# Mutating a nanobody against an HxlR family regulator

The target is an HxlR family transcriptional regulator from Bacteroidota, possibly a single domain of it: MCAAYLQVSIVYNQYIMIKEFLEKNEDLTACPVRDIMDRVSDKWSLLILVVLDEYGTLRFHQISNLLSAISQKVLTSTLKTLEADGLIARQVYPEVPPRVEYSITAIGSSLIPAVKALTDWAEVHMPAIKASRAAFKKR

The starting nanobody, numbered sequentially like the target: QVQLVESGGGLVQAEGSLRLSCLVSGDVKILFGMGWYRQAPGKQREFVARIYLKGDTFYADSVRGRFTISKDNSKKTLYLQMGSLQPEDTAVYYCRLWFPDDYWGQGTQVTVSS

Predicted structure:
């Protein structure tokens, strides 16, 4: 159960909220927040979202060409995952042969500023992180 | 295969300006995740500026307002316009392309005299 559904009532009982969370432990693997974090850490998922946000609606071969290094197997599986998450839409037009197009959804597009904010945060703090790693390694 | 080559560095007086260029060659169709970093003598390499595919920019506090990052996708070139240069800006400047793989240029020296 993700934080958006937890109505933490400090007046009631923090024990109840903790117990509820622990009893739903199996739901942690299906948590939408965790799934989204997996997407932003996946290089190809992020690049597909960025490409579709910039270029609009594209066919499979257009995405493949823009991302030059991606294998067709990885592109296929990544597109399926993004579609299943509702971050992109797949449209089939009944032409001969059928035309299949991909586009970013409003939800998918709204994720891009969040990824930018995380990236910017990392750049600001990377020197301190590297210094801390070096100090720890000397111990 | 993919190479980044910086140019435009040199010696400049304080308060002067320079424009750095970074040419991307090889099998790259789109300039994803590009930026500039610098390393002064005896210091760690530090972030300077980043430009995203859609053109959004982000700057280190030390250069905000003085430096402008830009790119030209048709020429596969990243730029850094540096204004109001100070001796503290003296460093080797590197361009970076971090998607789909992490590539760095060889660097170009910028020296700001007082």
């Amino acid at each position: 159960m993700c934080a958006a559904y937890l109505q933490v009532s400090i007046v009631y009982n923090q024990y109840i909220m903790i117990k509820e969370f622990l009893e739903k432990n199996e739901d942690l693997t299906a948590c939408p927040v965790r799934d989204i974090m997996d997407r932003v850490s996946d290089k190809w998922s992020l690049l597909i979202l960025v490409v579709l946000d910039e270029y609009g609606t594209l066919r499979f071969h257009q995405i493949s060409n823009l991302l030059s290094a991606i294998s067709q197997k990885v592109l296929t599986s990544t597109l399926k995952t993004l579609e299943a998450d509702g971050l992109i839409a797949r449209q089939v037009y009944p032409e001969v042969p059928p035309r299949v197009e991909y586009s970013i959804t409003a939800i998918g597009s709204s994720l891009i500023p969040a990824v930018k904010a995380l990236t910017d945060w990392a750049e600001v703090h990377m020197p301190a992180i590297k210094a801390s790693r070096a100090a720890f390694k000397k111990r | 295969q993919v190479q980044l080559v910086e140019s435009g560095g040199g010696l400049v007086q304080a308060e002067g300006s320079l424009r750095l260029s970074c040419l991307v060659s090889g099998d790259v169709k789109i300039l994803f995740g590009m930026g500039w970093y610098r390393q002064a003598p005896g210091k760690q390499r530090e972030f300077v500026a980043r430009i995203y595919l859609k053109g959004d920019t982000f700057y280190a506090d030390s250069v905000r307002g003085r430096f402008t990052i830009s790119k030209d996708n048709s020429k596969k070139t990243l730029y850094l316009q540096m204004g109001s240069l100070q001796p503290e800006d003296t460093a080797v400047y590197y361009c970076r392309l971090w998607f789909p793989d992490d590539y760095w240029g060889q660097g170009t020296q910028v020296t700001v005299s007082s």

All structures and outcomes here are computed predictions, not measurements.

## Step 1

How does p.Phe99Ser affect recognition of the target? Predicted recognition improves, and this variant becomes the parent, the design on which mutations are made.

Phe99 in CDR3 rests against the target's Lys43, Leu46 and Leu47, whereas serine makes no lasting contact. The binder shifts: its Lys29 gains the target's Leu66, its Phe32 reaches Thr119, and its Ile30 trades contact with Leu66 for a backbone hydrogen bond to Tyr55. Some packing on the target's Glu123 is lost. Removing the bulky ring may let the nanobody settle better overall.

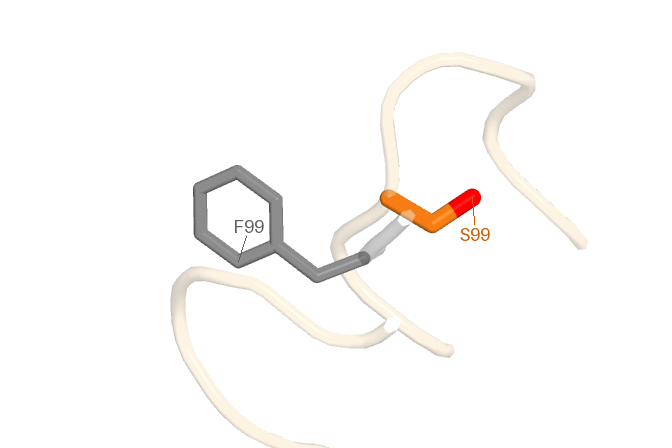
p.Phe99Ser with the old binder laid onto the new pose, old side chain gray and new orange; target residues, blue in close-ups, are too distant to appear. Here and below, any dashes link polar atoms that lie close in one sampled model; the discussion ignores those that don't recur across predictions.

## Step 2

What is the net effect of p.Phe58Leu/p.Pro100Gly on binding? A large predicted loss, so the parent stays.

Phe58 in CDR2 lies against the target's Asp120 and Val124, while Pro100 in CDR3 only grazes its Leu66. Leucine is smaller than phenylalanine and glycine loosens a loop, but the variant has no reliable pose to show what either does.

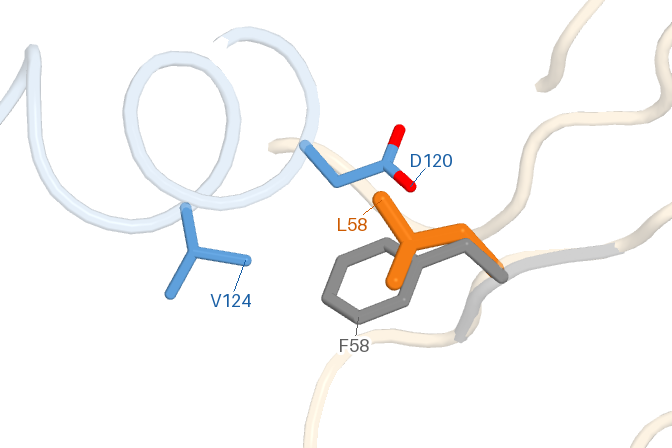
p.Phe58Leu laid onto the parent's pose, with the target's Asp120 and Val124.

## Step 3

Should p.Lys29Phe/p.Tyr52Arg be adopted? No; it is predicted to undermine binding severely.

Lys29 in CDR1 hydrogen-bonds to the backbone of the target's Asn65 and leans on Leu66. Tyr52 in CDR2 packs against the target's Lys116 and Asp120 and hydrogen-bonds to Thr119 and Asp120. The variant cannot be placed with confidence. Phenylalanine has no side-chain hydrogen-bond donor, and arginine would bring positive charge near the target's Lys116, so either could be responsible.

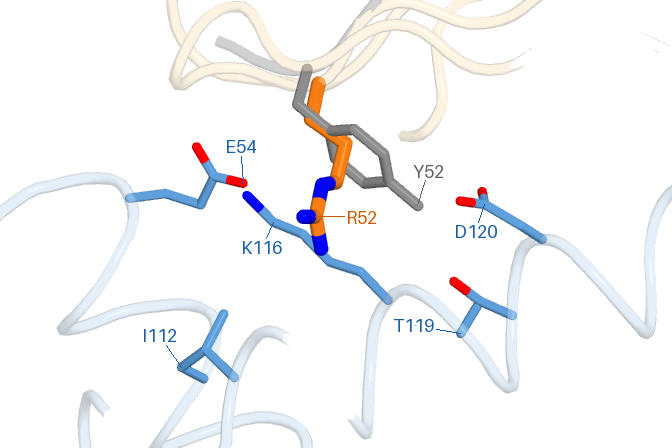
p.Tyr52Arg laid onto the parent's pose, with the target's Glu54, Ile112, Lys116, Thr119 and Asp120.

## Step 4

Is p.Ile30Phe/p.Phe58Lys a favorable change? No, it is modelled as strongly unfavorable and is dropped.

Ile30 in CDR1 bonds to the target's Tyr55 through its backbone, and Phe58 covers the target's Asp120 and Val124. No dependable pose emerges. A ring at 30 may crowd the site, or a charge at 58 may suit the nonpolar Val124 poorly.

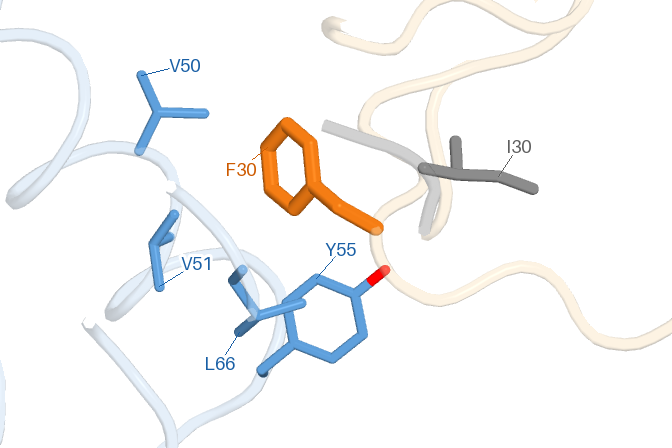
p.Ile30Phe laid onto the parent's pose, with the target's Val50, Val51, Tyr55 and Leu66.

## Step 5

Does p.Tyr52Glu/p.Arg96Tyr weaken or strengthen binding? It greatly weakens predicted binding, and the parent stands.

Arg96 in CDR3 forms a salt bridge with the target's Glu123, which tyrosine cannot do. Glutamate at 52 would replace a hydrogen-bonding ring with a negative charge beside the target's Asp120. Both are plausible costs, though the variant's placement is too uncertain to check them.

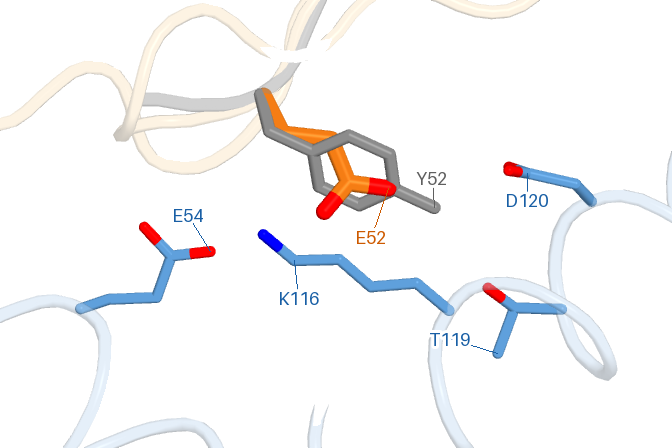
p.Tyr52Glu laid onto the parent's pose, with the target's Glu54, Lys116, Thr119 and Asp120.

## Step 6

Is binding worse or better with p.Leu31Pro/p.Asp56Glu? Much worse in the prediction, so neither mutation is kept.

Leu31 in CDR1 brushes the target's Val50, Val51, Glu54, Tyr55, Leu66 and Leu67; proline brushes only Tyr55. In CDR2, Glu56 preserves Asp56's salt bridge to the target's Lys116. The binder's Ile30 and Arg50 gain packing, but its Lys29 loses Leu66, and its Phe32 and Tyr52 lose contacts with Thr119. Proline may distort CDR1, although its effect is not isolated.

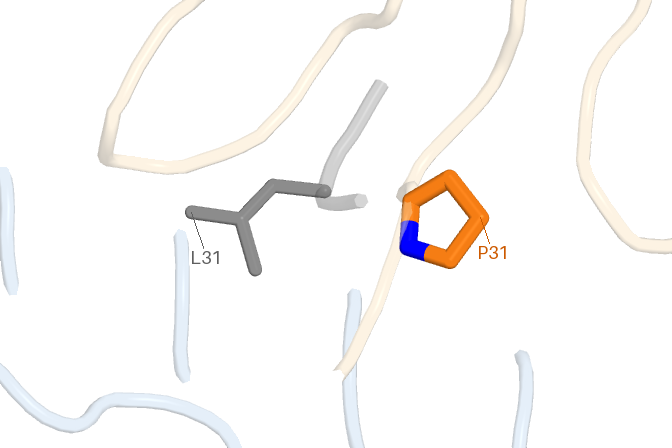
p.Leu31Pro with the old binder laid onto the new pose and no target residue near enough to draw.

## Step 7

How does p.Gly33Val/p.Phe58Leu affect recognition? Predicted recognition improves, giving a new parent.

Neither glycine nor valine at CDR1 position 33 holds a contact, and Leu58 retains the target's Asp120 and Val124. The pose moves. The binder's Asp27 gains a backbone hydrogen bond to the target's Ser68, and its Ile30 now packs against Tyr55 and Leu66. Hydrogen bonds to the target's Tyr55 and Asp53 disappear, as does Phe32's contact with Thr119. The benefit may be indirect, and leucine at 58, discarded in step 2, is acceptable in this combination.

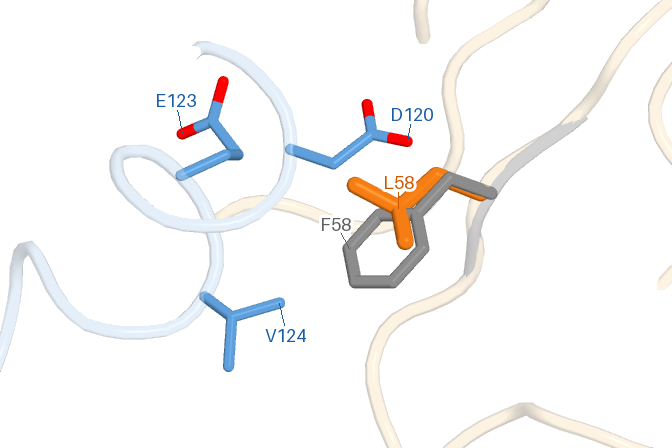
p.Phe58Leu with the old binder laid onto the new pose, beside the target's Asp120, Glu123 and Val124.

## Step 8

What is the net effect of p.Leu58Ile? A large loss in predicted binding, so leucine remains.

Isoleucine still meets the target's Asp120 but misses Val124, and the binder's Ile30 loses the target's Tyr55. Isoleucine branches nearer the backbone than leucine or phenylalanine, which suggests that shape and reach matter here as well as hydrophobicity.

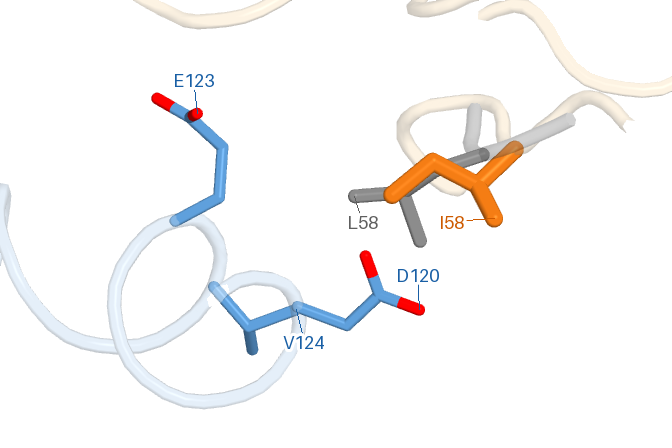
p.Leu58Ile beside the target's Asp120, Glu123 and Val124.

## Step 9

Should p.Lys54Glu be adopted? No; it is expected to undermine binding badly.

Lys54 in CDR2 lies against the target's Asp53 and Glu54, forming a salt bridge with Asp53. The variant has no trustworthy pose. Reversing the charge probably turns attraction to this acidic pair into repulsion.

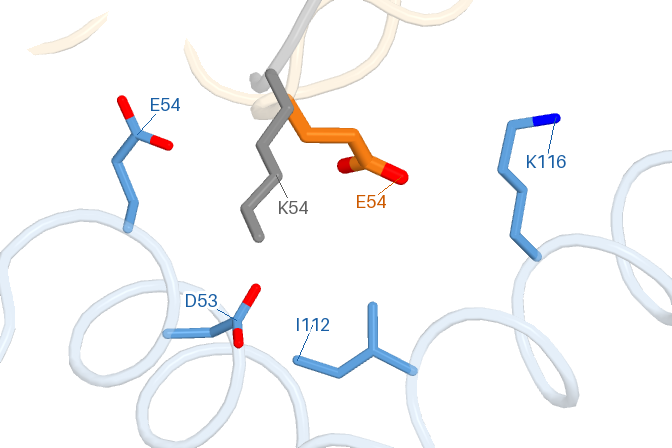
p.Lys54Glu laid onto the parent's pose, with the target's Asp53, Glu54, Ile112 and Lys116.

## Step 10

Is p.Val28Leu/p.Tyr52Ser favorable? No, the prediction is unfavorable, and the parent is retained.

Val28 in CDR1 skims the target's Ser68, while leucine makes no steady contact, and the binder's Asp27 loses its bond to Ser68. Ser52 keeps none of tyrosine's contacts with the target's Lys116, Thr119 and Asp120, presumably being too short. All three replacements of Tyr52 fare worse, though each has a companion mutation.

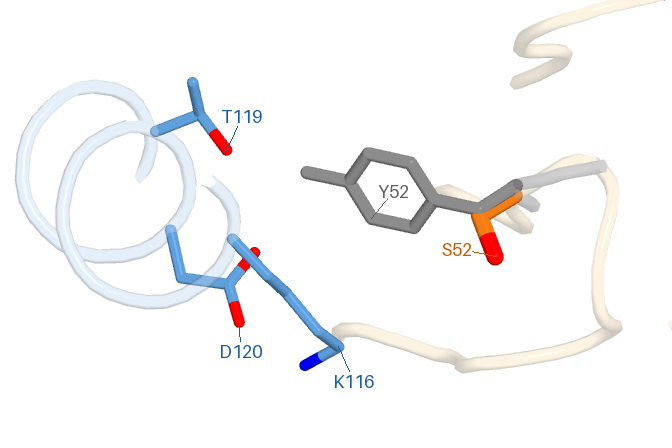
p.Tyr52Ser beside the target's Lys116, Thr119 and Asp120.

## Step 11

Does p.Ile30Val/p.Pro100Arg weaken or strengthen binding? It sharply weakens modelled binding and is set aside.

In this parent, Ile30 contacts the target's Tyr55 and Leu66, and Pro100 sits against its Lys43, Trp44 and Leu47. The variant finds no convincing pose. Valine merely trims one carbon, whereas arginine would put a long, positive side chain near the target's Lys43, a possible source of repulsion.

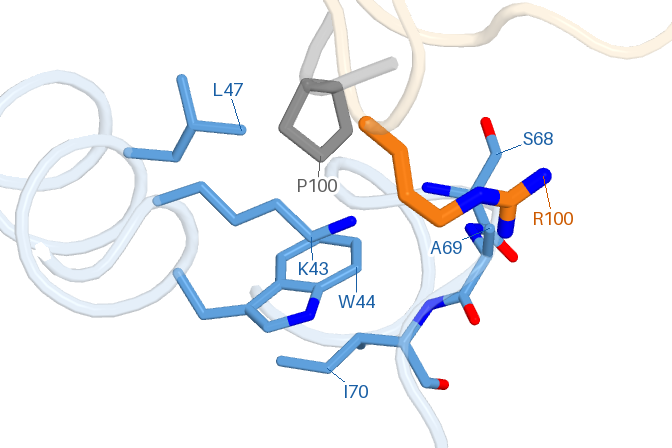
p.Pro100Arg laid onto the parent's pose, with the target's Lys43, Trp44, Leu47, Ser68, Ala69 and Ile70.

## Step 12

Is binding worse or better with p.Asp27Leu/p.Arg50Lys? Neither; predicted binding is about the same, and the parent stays.

Leu27 in CDR1 gives up the backbone bond to the target's Ser68. In CDR2, Lys50 loses arginine's hydrogen bond to the target's Thr119 backbone but keeps the salt bridges to Asp120 and Glu123. Positive charge may be what matters most at 50.

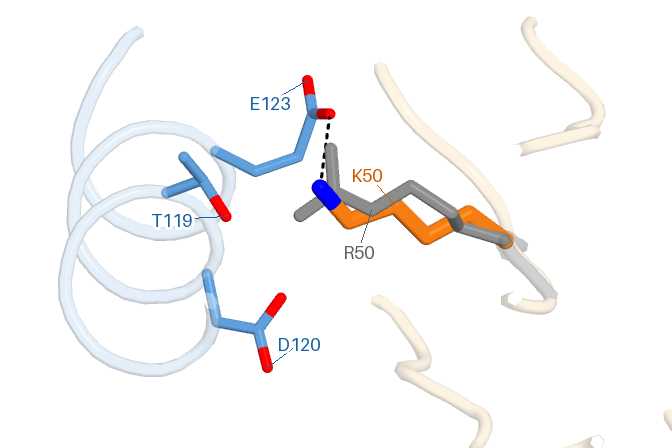
p.Arg50Lys beside the target's Thr119, Asp120 and Glu123.

## Step 13

How does p.Ile30Val/p.Pro100Gly affect recognition? Recognition is predicted to improve, and this becomes the parent.

Val30 keeps the target's Leu66 but releases Tyr55. Gly100 only grazes the target's Lys43 and Leu47, where proline packed against both and Trp44. These thinner contacts do not explain the gain. However, the variant differs from step 11 only at 100, so glycine is clearly preferred over arginine. Gly100 and Leu58, rejected together in step 2, now coexist, suggesting that their effects depend on the surrounding sequence.

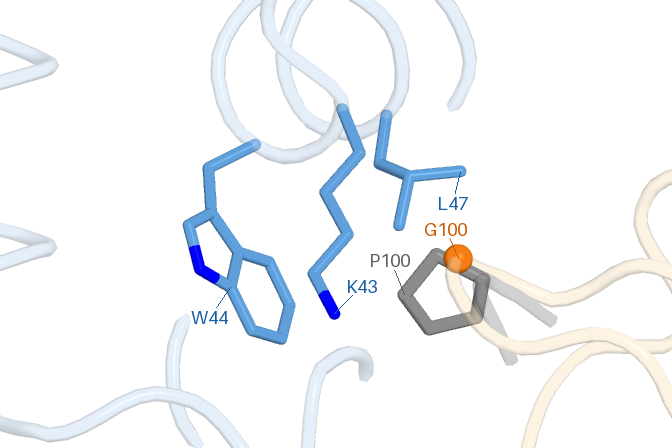
p.Pro100Gly beside the target's Lys43, Trp44 and Leu47.

## Step 14

What is the net effect of p.Lys54Leu/p.Ser99Asn? A large predicted loss in binding, leaving the parent in place.

Leucine cannot reproduce Lys54's salt bridge to the target's Asp53, and asparagine enlarges Ser99, which only just reaches the target's Leu47. No reliable pose results. Losing the positive charge fits step 9, but Asn99 may contribute too.

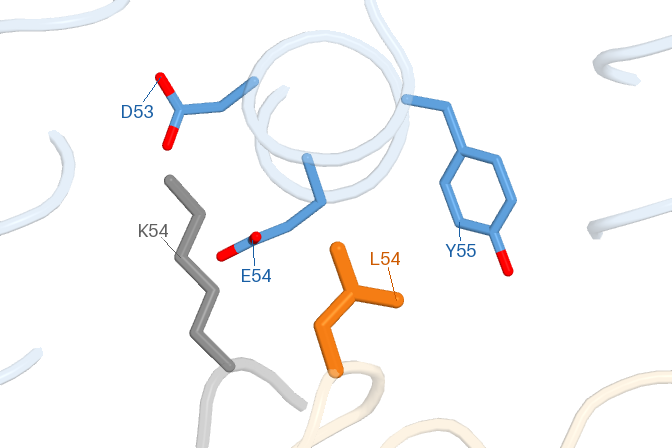
p.Lys54Leu laid onto the parent's pose, with the target's Asp53, Glu54 and Tyr55.

## Step 15

Should p.Asp27Ser/p.Gly100Asp be adopted? It is optional: predicted binding hardly changes, and the parent is kept.

Ser27 retains the backbone hydrogen bond to the target's Ser68 but loses aspartate's additional one. Asp100 gains a backbone hydrogen bond to the target's Lys43 and contacts Trp44 and Ala69, while the binder's Asp101 loses its salt bridge to Lys43. The gains and losses may cancel.

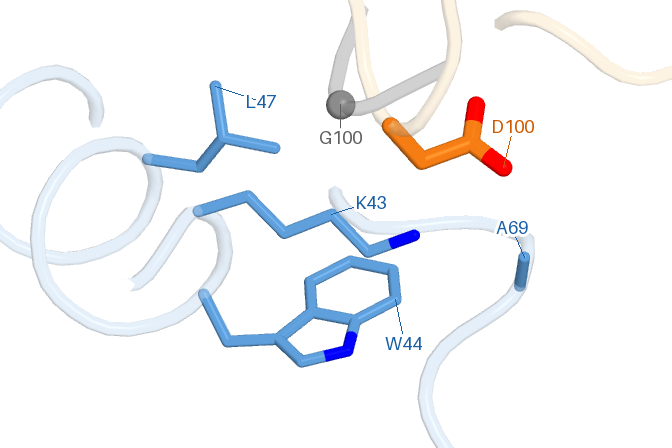
p.Gly100Asp beside the target's Lys43, Trp44, Leu47 and Ala69.

## The best design

The step 13 variant is best overall, carrying p.Ile30Val/p.Gly33Val/p.Phe58Leu/p.Phe99Ser/p.Pro100Gly. Its predicted binding is far better than the start's, with moderate confidence in the interface.

Its sequence is: QVQLVESGGGLVQAEGSLRLSCLVSGDVKVLFVMGWYRQAPGKQREFVARIYLKGDTLYADSVRGRFTISKDNSKKTLYLQMGSLQPEDTAVYYCRLWSGDDYWGQGTQVTVSS

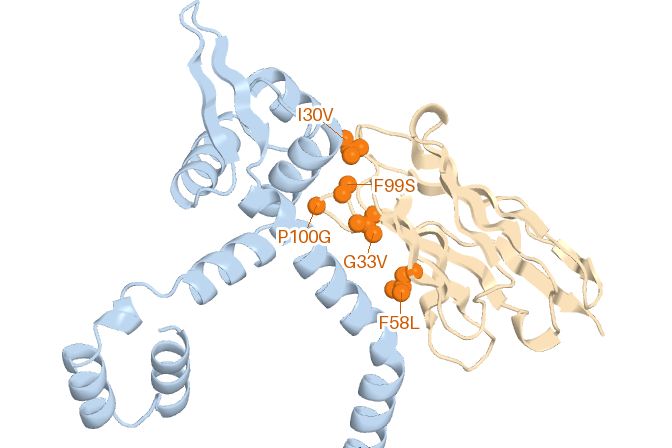
The final complex, target pale blue and binder pale orange, with side chains that differ from the start as orange spheres.

## What this target wants

The predictions favor positive charge facing the target's acidic helical surfaces: binder Lys54 for Asp53, and arginine or lysine at 50 for Asp120 and Glu123. They also favor keeping Tyr52, which both packs and hydrogen-bonds around the target's Lys116, Thr119 and Asp120, and a hydrophobic residue at 58, such as leucine, that reaches Val124.

The target's nonpolar patch of Leu47, Val50, Val51, Leu66 and Leu67 is covered by the binder's Lys29, Val30, Phe32, Leu53 and Trp98. Framework Tyr37 and Phe47 meet the target's Glu123, and binder Asp101 pairs with Lys43. Of these, only positions 29 and 30 are varied, so the others' importance is inferred from contacts.

In CDR3, the predictions favor serine over phenylalanine at 99 and accept glycine or aspartate at 100 in the final background. They argue against glutamate at 54, isoleucine at 58 and arginine at 100 and, less certainly because the mutations are paired, against proline at 31 or replacing Tyr52.